The target is the flagellar biosynthesis regulator FlaF from Thiobacillus sp.: MSAQNSTGQARHRVHPYEGMISEVAQLDNIAIRLLKVQQQWNDPNRVSQLADVLAASREVWHGIQTALAENALAVPLEVQHNLLILSVYADGKISACEAEPSTEGVGSLAALTRTLAGSLKEWRVAA

The starting binder is a nanobody of 123 residues: QVKLEESGGGSVQAGGSLRLSCAASGHTSGELIMGWFRQVPGKEREGVARIIVSDGFKWYADSVRDRFTISQDNAKNTVYLQMNSLKLEDTAIYYCTLLDISFGTALFFPEVWGQGTQVTVSS

Predicted starting complex, target first:
Amino acid sequence: MSAQNSTGQARHRVHPYEGMISEVAQLDNIAIRLLKVQQQWNDPNRVSQLADVLAASREVWHGIQTALAENALAVPLEVQHNLLILSVYADGKISACEAEPSTEGVGSLAALTRTLAGSLKEWRVAA
Amino acid sequence: QVKLEESGGGSVQAGGSLRLSCAASGHTSGELIMGWFRQVPGKEREGVARIIVSDGFKWYADSVRDRFTISQDNAKNTVYLQMNSLKLEDTAIYYCTLLDISFGTALFFPEVWGQGTQVTVSS
Repeated sequence: MSAQNSTGQARHRVHPYEGMISEVAQLDNIAIRLLKVQQQWNDPNRVSQLADVLAASREVWHGIQTALAENALAVPLEVQHNLLILSVYADGKISACEAEPSTEGVGSLAALTRTLAGSLKEWRVAA
Repeated sequence: QVKLEESGGGSVQAGGSLRLSCAASGHTSGELIMGWFRQVPGKEREGVARIIVSDGFKWYADSVRDRFTISQDNAKNTVYLQMNSLKLEDTAIYYCTLLDISFGTALFFPEVWGQGTQVTVSS
């Protein structure tokens, strides 16, 4: 992994978390919205609310995928690989929720979304 | 601390098959990604196959997608890589990896790497 050659440990305030602040904030918001849909499963507006948050989730992951494809993130290769795998995994969960909505599936997507947002926040000095 | 123990490497003729195993020991919790990277000397490591242990979601590199199959035996904390229709270009050191993506631990350098096992494909 050669990312260290250009950014160095001494430049920690320019680490990947700062480059993804918007995406992290959006993932946090999406997790909250998914949990609200889950808690209000019998609400007459559930179908539209779920559709809206799933679309928002897909947009955030698409942005992350685009940034990875353009090599716009200054992260170690292993982190890039892991984000790619997790983006495909998230996309699959979104598709499953679209095809067969369930409280279990929405909860699973919410938990994944919160975990990834939290992990990205924690990765500020480790690289 | 988590440790990974790989086995199953070796030499095989092109077109043949090998099965790699990776057993994890030590305490792990949360959401785990396990699988393999490989490295040809002088080249960068590349991801080969990964599995999300909790629900069996699988990912494969394009170069192996139709030939390799990753699977798991949760009772033994073990993942397997069935490598079929092996080609000369599959010759590499294969490293088992484990990443715990539980809240607050993902994306740190906690990814655990095995010692590596040599796979050699000859014509």

The site is a helical stretch of FlaF. At one end, binder R45 forms a salt bridge with target E78, and F37 rests against target H81. In the middle, binder R50 and E111 hydrogen-bond to target N82, while W59 covers target H81 and I85. At the other end, binder E31, I52, D55 and F57 gather around target Y89.

All structures and effects on binding described here are computed rather than measured. Each trial modifies the best design so far, called the parent. Residues belong to the binder unless marked as the target's, and numbering is sequential along each chain, without an antibody scheme.

## Trial 1: F57L, F108Y, F109S

Once F57L, F108Y and F109S are made, the predicted interaction is severely undermined. In the parent, F57 of CDR2 lies against target V88 and Y89, while in CDR3, F108 grazes target W123 and F109 has no steady partner. The variant cannot be placed reliably. Losing the rings at 57 and 109 may remove useful packing, but the three effects cannot be separated. The starting design remains the parent.

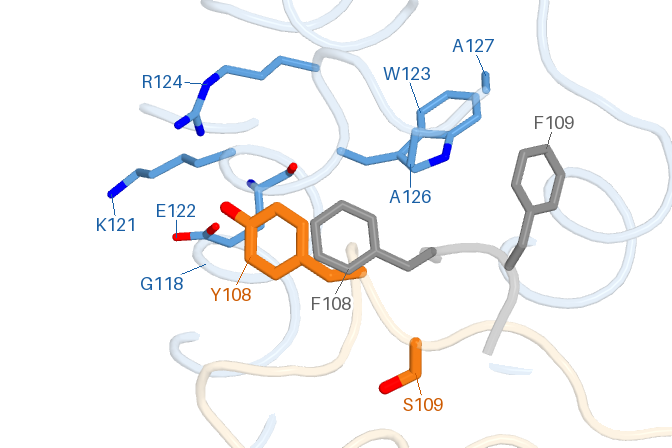
F108Y and F109S overlaid on the parent's pose near target E122 and W123, with old side chains in gray, new ones in orange and target residues in blue. Here and below, any dashes link polar atoms that lie close in one sampled model; the text counts only contacts that most of the models share.

## Trial 2: R50S, I101V, T105W

On this prediction, R50S, I101V and T105W would make binding weaker, and they are set aside. No dependable pose emerges. Serine is probably too short to reproduce the hydrogen bond from R50, in CDR2, to target N82. In CDR3, the parent's I101 only skims target L86 and T115, and T105 skims target S119, so their contacts explain little.

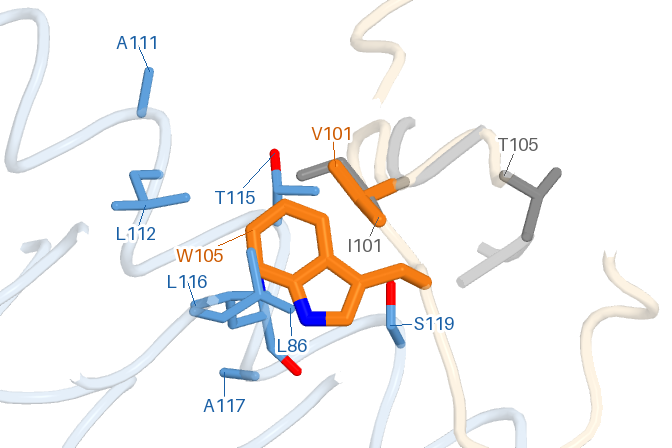
T105W and I101V overlaid on the parent's pose near target L86, T115 and S119.

## Trial 3: F108Y

The F108Y variant is a keeper, predicted to bind the target better. Where phenylalanine scarcely reaches target W123, tyrosine packs against it. The substitution preserves the ring and adds a hydroxyl, which may suit a partly exposed position beside a tryptophan. The loss in trial 1 therefore probably involves F57L, F109S or both. Y108 enters the parent.

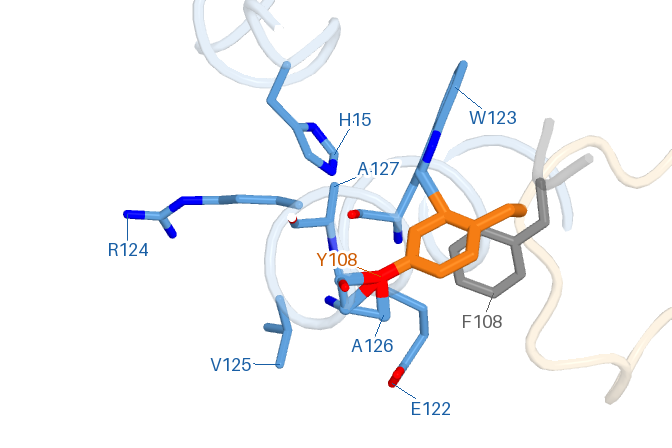
F108Y beside target E122, W123 and R124.

## Trial 4: W59D, L99N, F109Q

Modelled against the target, the variant with W59D, L99N and F109Q shows a large loss in affinity. In the parent, W59 covers target H81 and I85, L99 meets target N82, and F109 now leans on target W123. With all three made polar, the binder finds no convincing pose, plausibly because too much hydrophobic surface is gone. The parent stands.

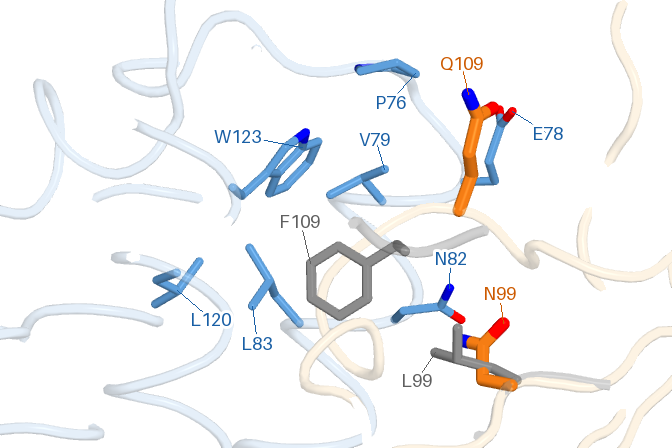
F109Q and L99N overlaid on the parent's pose near target V79, N82 and W123.

## Trial 5: R50K, S102H

For the variant with R50K and S102H, the interface is predicted to bind worse. K50 keeps the hydrogen bond to target N82, packs against target I85 and adds a salt bridge to target E78, while H102 loses serine's faint contact with target T115. The pose shifts, however. Although E31 and I52 gain contacts, F37 leaves target H81, and target Y89 loses its hydrogen bond with D55 and its packing with F57. A new salt bridge does not guarantee a better interface, and neither substitution is kept.

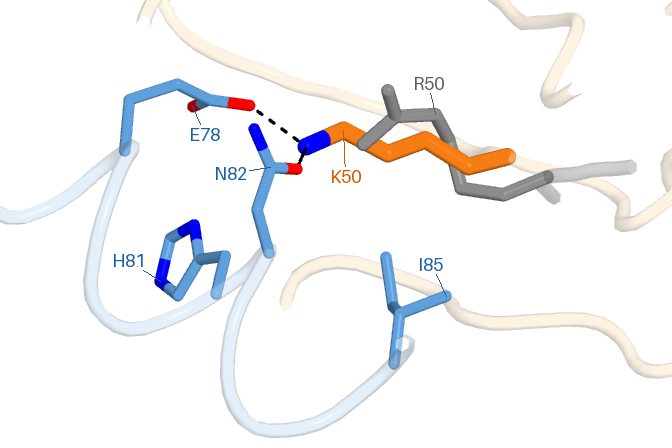
R50K among target E78, H81, N82 and I85.

## Trial 6: I101V, S102N

Once I101V and S102N are made, the modelled interaction is greatly weakened, and the pair is dropped. The variant has no reliable pose. Both original residues touch the target only lightly, around its T115, so lost contacts do not account for the size of the effect. A change in the shape of CDR3 is one possibility.

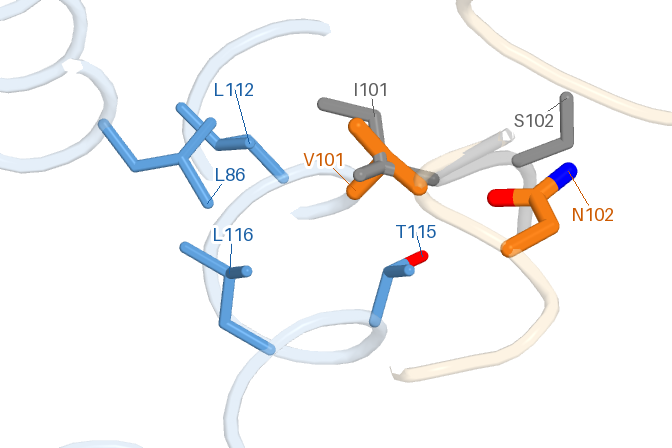
I101V and S102N overlaid on the parent's pose near target L86, L112 and T115.

## Trial 7: I52F, F109I, E111Q

On this prediction, I52F, F109I and E111Q would leave binding about the same. The larger F52 reaches target I85 and L86 as well as Y89, but I109 loses touch with target W123, and Q111 gives up the hydrogen bond to target N82. Gains and losses may cancel, or each may be small. The parent is retained.

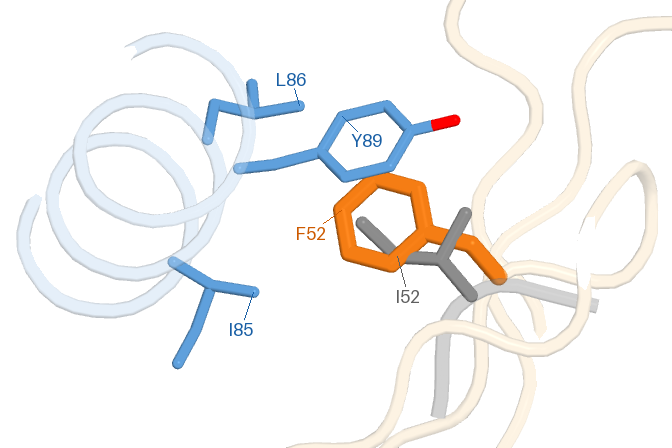
I52F against target I85, L86 and Y89.

## Trial 8: E111R

The E111R variant is dropped, as it is predicted to bind far worse. The hydrogen bond to target N82 disappears and the pose shifts. Trial 7 loses the same bond without a net penalty, so the likelier cause is arginine's bulk or reversed charge at the base of CDR3.

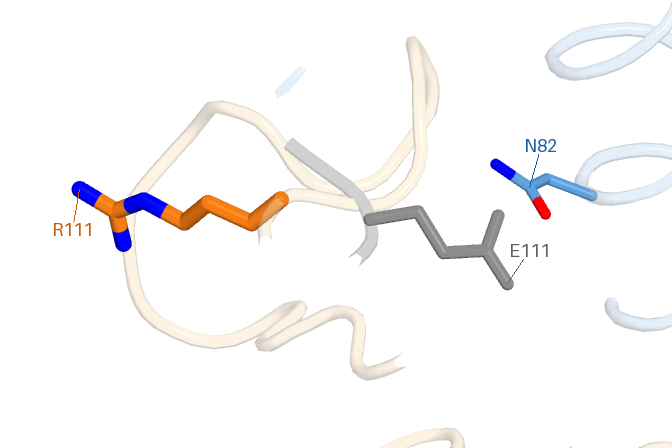
E111R near target N82.

## Trial 9: S54R, D55P, G104L

The variant with S54R, D55P and G104L shows a large loss in computed affinity and is discarded. Its placement is uncertain. Proline lacks the carboxylate of D55, a hydrogen-bond partner of target Y89, and restricts the CDR2 backbone. S54 and G104 just brush target Y89 and T115, respectively, and there may be no room for large replacements.

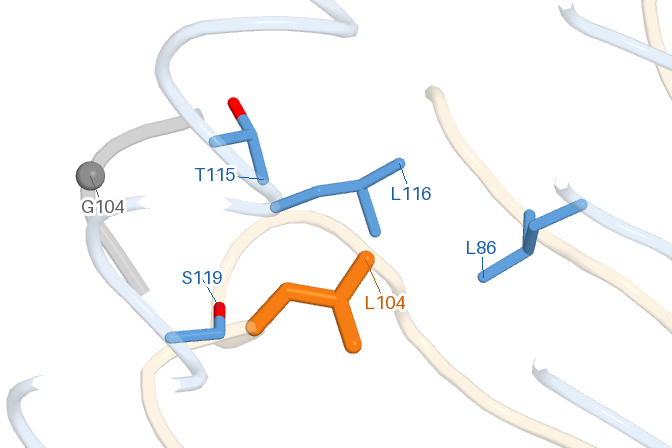
G104L overlaid on the parent's pose near target L86, T115, L116 and S119.

## Trial 10: F57W, I101L, F103Y

With F57W, I101L and F103Y, the interface is predicted to bind better. The broader ring of W57 adds target I85 to its existing partners, target V88 and Y89. L101 turns a glancing contact with target L86 into packing, and the unchanged L107 settles against target L120 and W123. Y103 has no steady partner. Fuller coverage of hydrophobic surface is a reasonable explanation, though no single substitution can be credited. All three enter the parent.

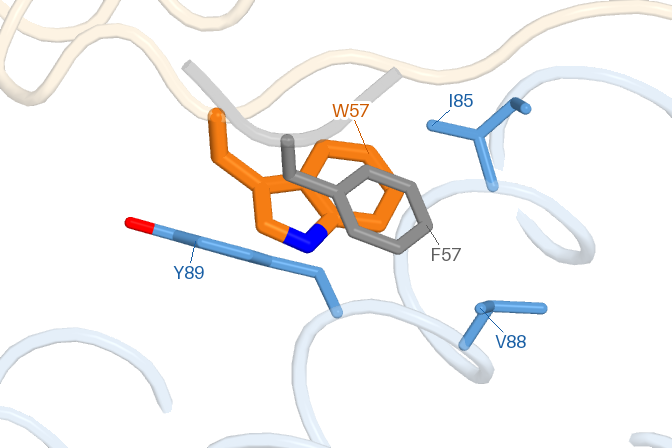
F57W over target I85, V88 and Y89.

## Trial 11: L99F, S102N, A106R

Once L99F, S102N and A106R are made, the predicted interaction is strengthened. N102 gains a hydrogen bond to target S108, and R106 forms a salt bridge with target E122 that alanine cannot make. F99 touches target N82 less than leucine does. The pose shifts: D55 releases target Y89, while E31 of CDR1 engages that tyrosine and pairs with target K93.

All three substitutions are carried forward. S102N also belongs to the losing pair in trial 6, which suggests that I101V is responsible there or that asparagine's value depends on its neighbours.

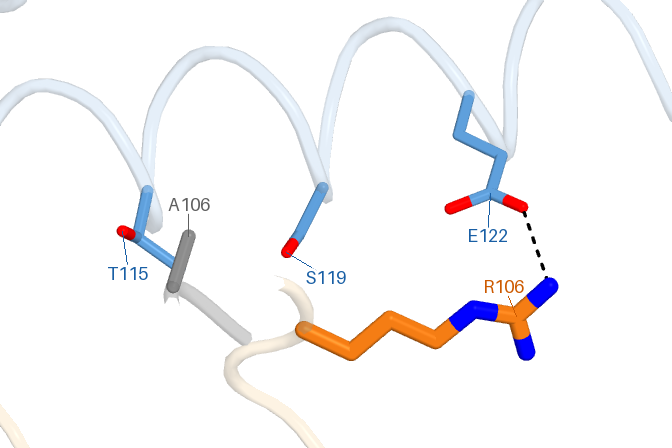
A106R near target T115, S119 and E122, with the old binder overlaid on the new pose.

## Trial 12: R50T, I52H, N102E

On this prediction, R50T, I52H and N102E would make binding much weaker, so the parent stays. No trustworthy pose is found, but each substitution disturbs an occupied site. Threonine lacks the reach of R50 toward target N82 and I85. Histidine brings polarity where I52 meets target I85, V88 and Y89, and glutamate adds length and charge where N102 bonds to target S108.

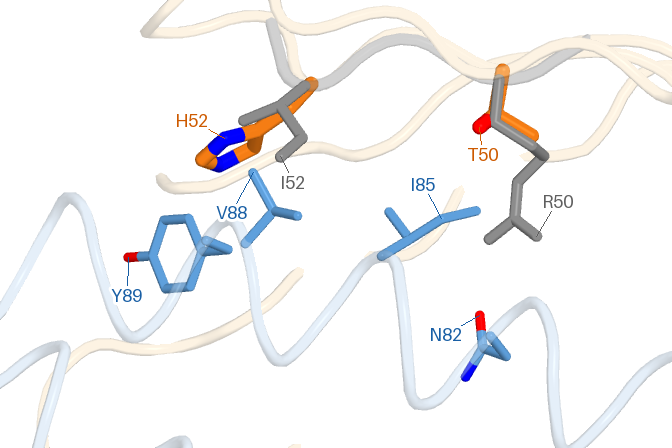
I52H and R50T overlaid on the parent's pose near target N82, I85, V88 and Y89.

## Trial 13: N102D

The N102D variant is rejected, with far worse binding predicted. The hydrogen bond to target S108 is lost. Farther away, E31 loses its polar links to target Y89 and K93, and the L107 backbone lets go of target N82. Aspartate is nearly the size of asparagine, but its charged side chain cannot donate a hydrogen bond. This isolated change suggests that the neutral amide matters here.

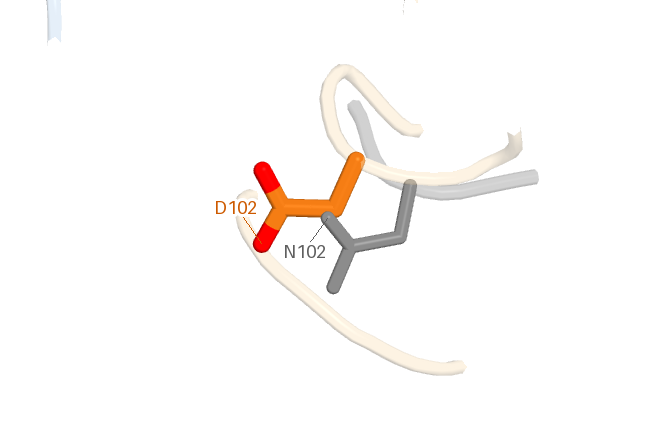
N102D with the old binder overlaid on the new pose and no target residue near enough to draw.

## Trial 14: T105R, L107V

Modelled against the target, the variant with T105R and L107V shows a gain in affinity. The direct contacts do not explain it. Residue 105 still grazes target T115 and S119, while V107, like leucine, packs against target L86, T115 and L116 and bonds through its backbone to target N82 and S119.

The differences lie nearby: F99 now meets target L86, L101 meets target L112, and the G104 backbone bonds to target T115. The pair may let CDR3 sit more snugly, and both substitutions join the parent.

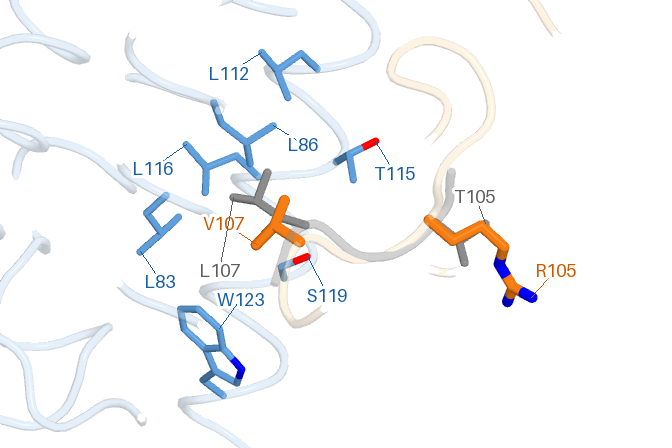
L107V and T105R near target L86, T115, L116 and S119.

## Trial 15: S54R, N102Q, Y108R

For the variant with S54R, N102Q and Y108R, the interface is expected to bind far worse. The parent's Y108 packs against target S119 and W123, hydrogen-bonds to target E122 and W123, and holds target N82 through its backbone. The variant adopts a different pose, in which neither new arginine has a steady partner and Q102 has left target S108. Removing so well connected a tyrosine probably contributes. Nothing is carried forward.

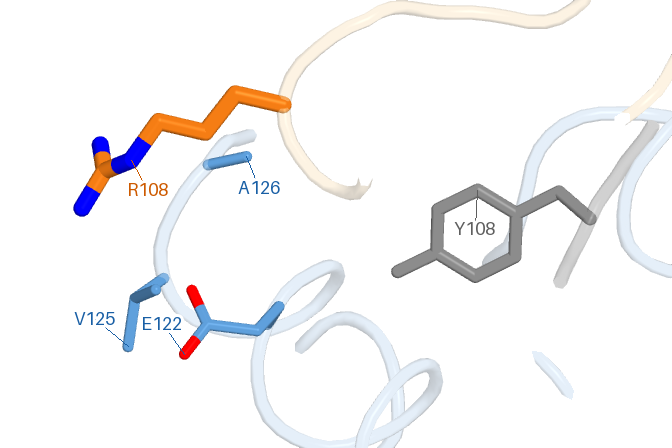
Y108R near target E122, V125 and A126, with the old binder overlaid on the new pose.

## Trial 16: S54D, R105K

Once S54D and R105K are made, the predicted interaction is sharply undermined. D54 loses serine's light touch on target Y89. K105 gains a backbone hydrogen bond to target S119, but packing is lost between E31 and target Y89, F99 and target L86, and L101 and target L112. Peripheral residues thus appear to influence how the rest of the binder sits. The parent is unchanged.

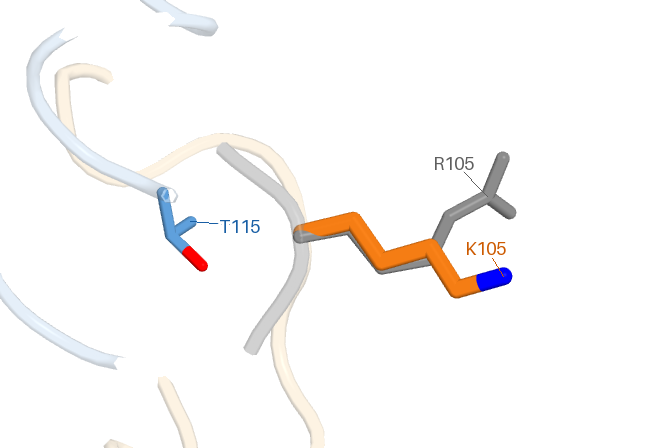
R105K beside target T115.

## Trial 17: L101W, N102K, P110E

On this prediction, L101W, N102K and P110E would make binding far weaker, and they are not kept. In a different pose, W101 lies against target L86, L112 and T115, and both W101 and K102 make backbone bonds to target S119. Yet residue 101 leaves target Y89, residue 102 leaves target S108, and E110 finds no partner. Added bulk and the loss of proline may reshape the loop at a cost the new contacts do not repay.

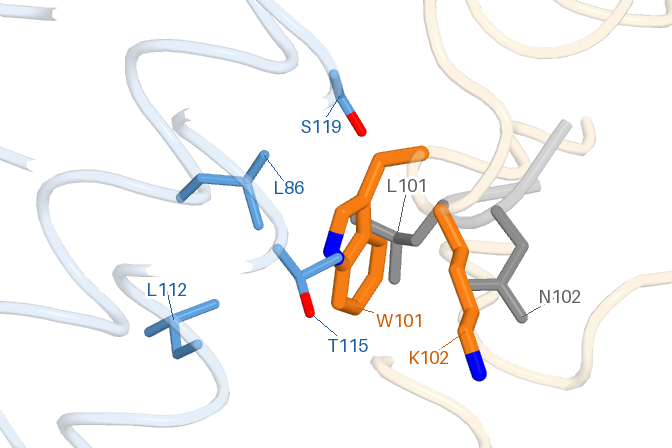
L101W and N102K near target L86, L112, T115 and S119, with the old binder overlaid on the new pose.

## Trial 18: E31V, R50N

The variant with E31V and R50N is dropped, as its computed binding is far worse. The binder again takes a different pose. V31 gives up the hydrogen bond to target Y89 and the salt bridge to target K93, and only skims target L86 and L112. The shorter N50 bonds to target H81 instead of N82. The original polar residues may help fix the binder's orientation, though their separate roles are unresolved.

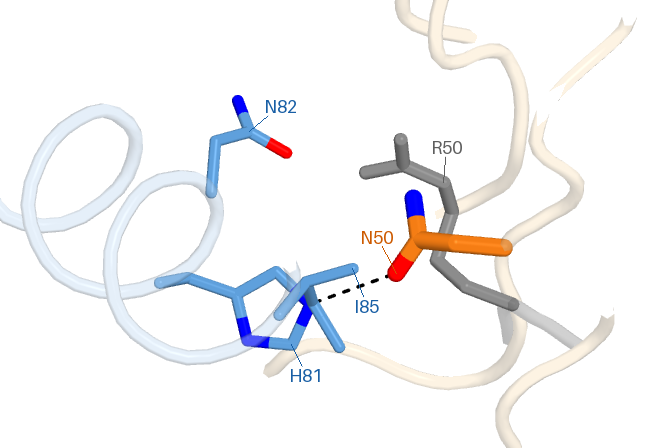
R50N beside target H81, N82 and I85.

## What the target favors

The best design is the one from trial 14: QVKLEESGGGSVQAGGSLRLSCAASGHTSGELIMGWFRQVPGKEREGVARIIVSDGWKWYADSVRDRFTISQDNAKNTVYLQMNSLKLEDTAIYYCTLFDLNYGRRVYFPEVWGQGTQVTVSS

It carries F57W, L99F, I101L, S102N, F103Y, T105R, A106R, L107V and F108Y, and is predicted to bind far better than the starting nanobody, with a confidently modelled interface.

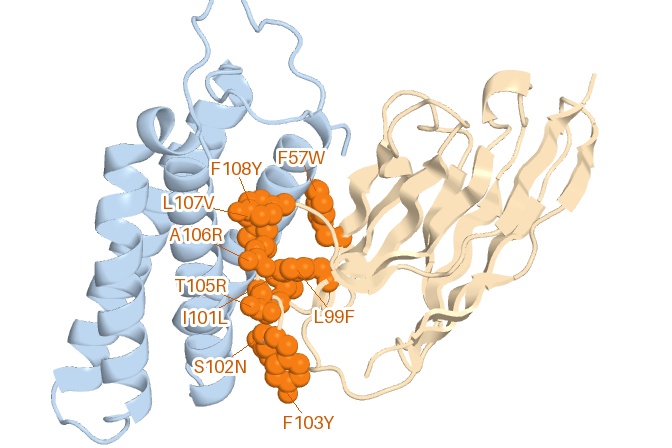
The whole final complex, with the target in pale blue, the binder in pale orange and side chains that differ from the start as orange spheres.

The predictions favor hydrophobic coverage of FlaF's helices. In CDR2, I52 and the tryptophans at 57 and 59 cover target H81, I85, V88 and Y89. In CDR3, F99 and the moderately sized aliphatic L101 and V107 cover the patch around target L86, L112 and L116, while a tyrosine at 108 meets target W123. The backbone at 104, 107 and 108 ties the loop to target N82, T115 and S119.

Around this packing, they favor matched polar groups: glutamate at 31 for target Y89 and K93, arginine at 50 for target N82, asparagine at 102 for target S108, and arginine at 106 for target E122. Single substitutions support only tyrosine over phenylalanine at 108, asparagine over aspartate at 102, and glutamate over arginine at 111; the rest is inferred from contacts and combined changes.

The predictions disfavor charge at 102, arginine at 111, shorter side chains at 50, and polar replacements for the hydrophobic core. They also counsel care with bulky residues at 101 and 104, and with any substitution that gains a local contact while pulling the other loops away from theirs.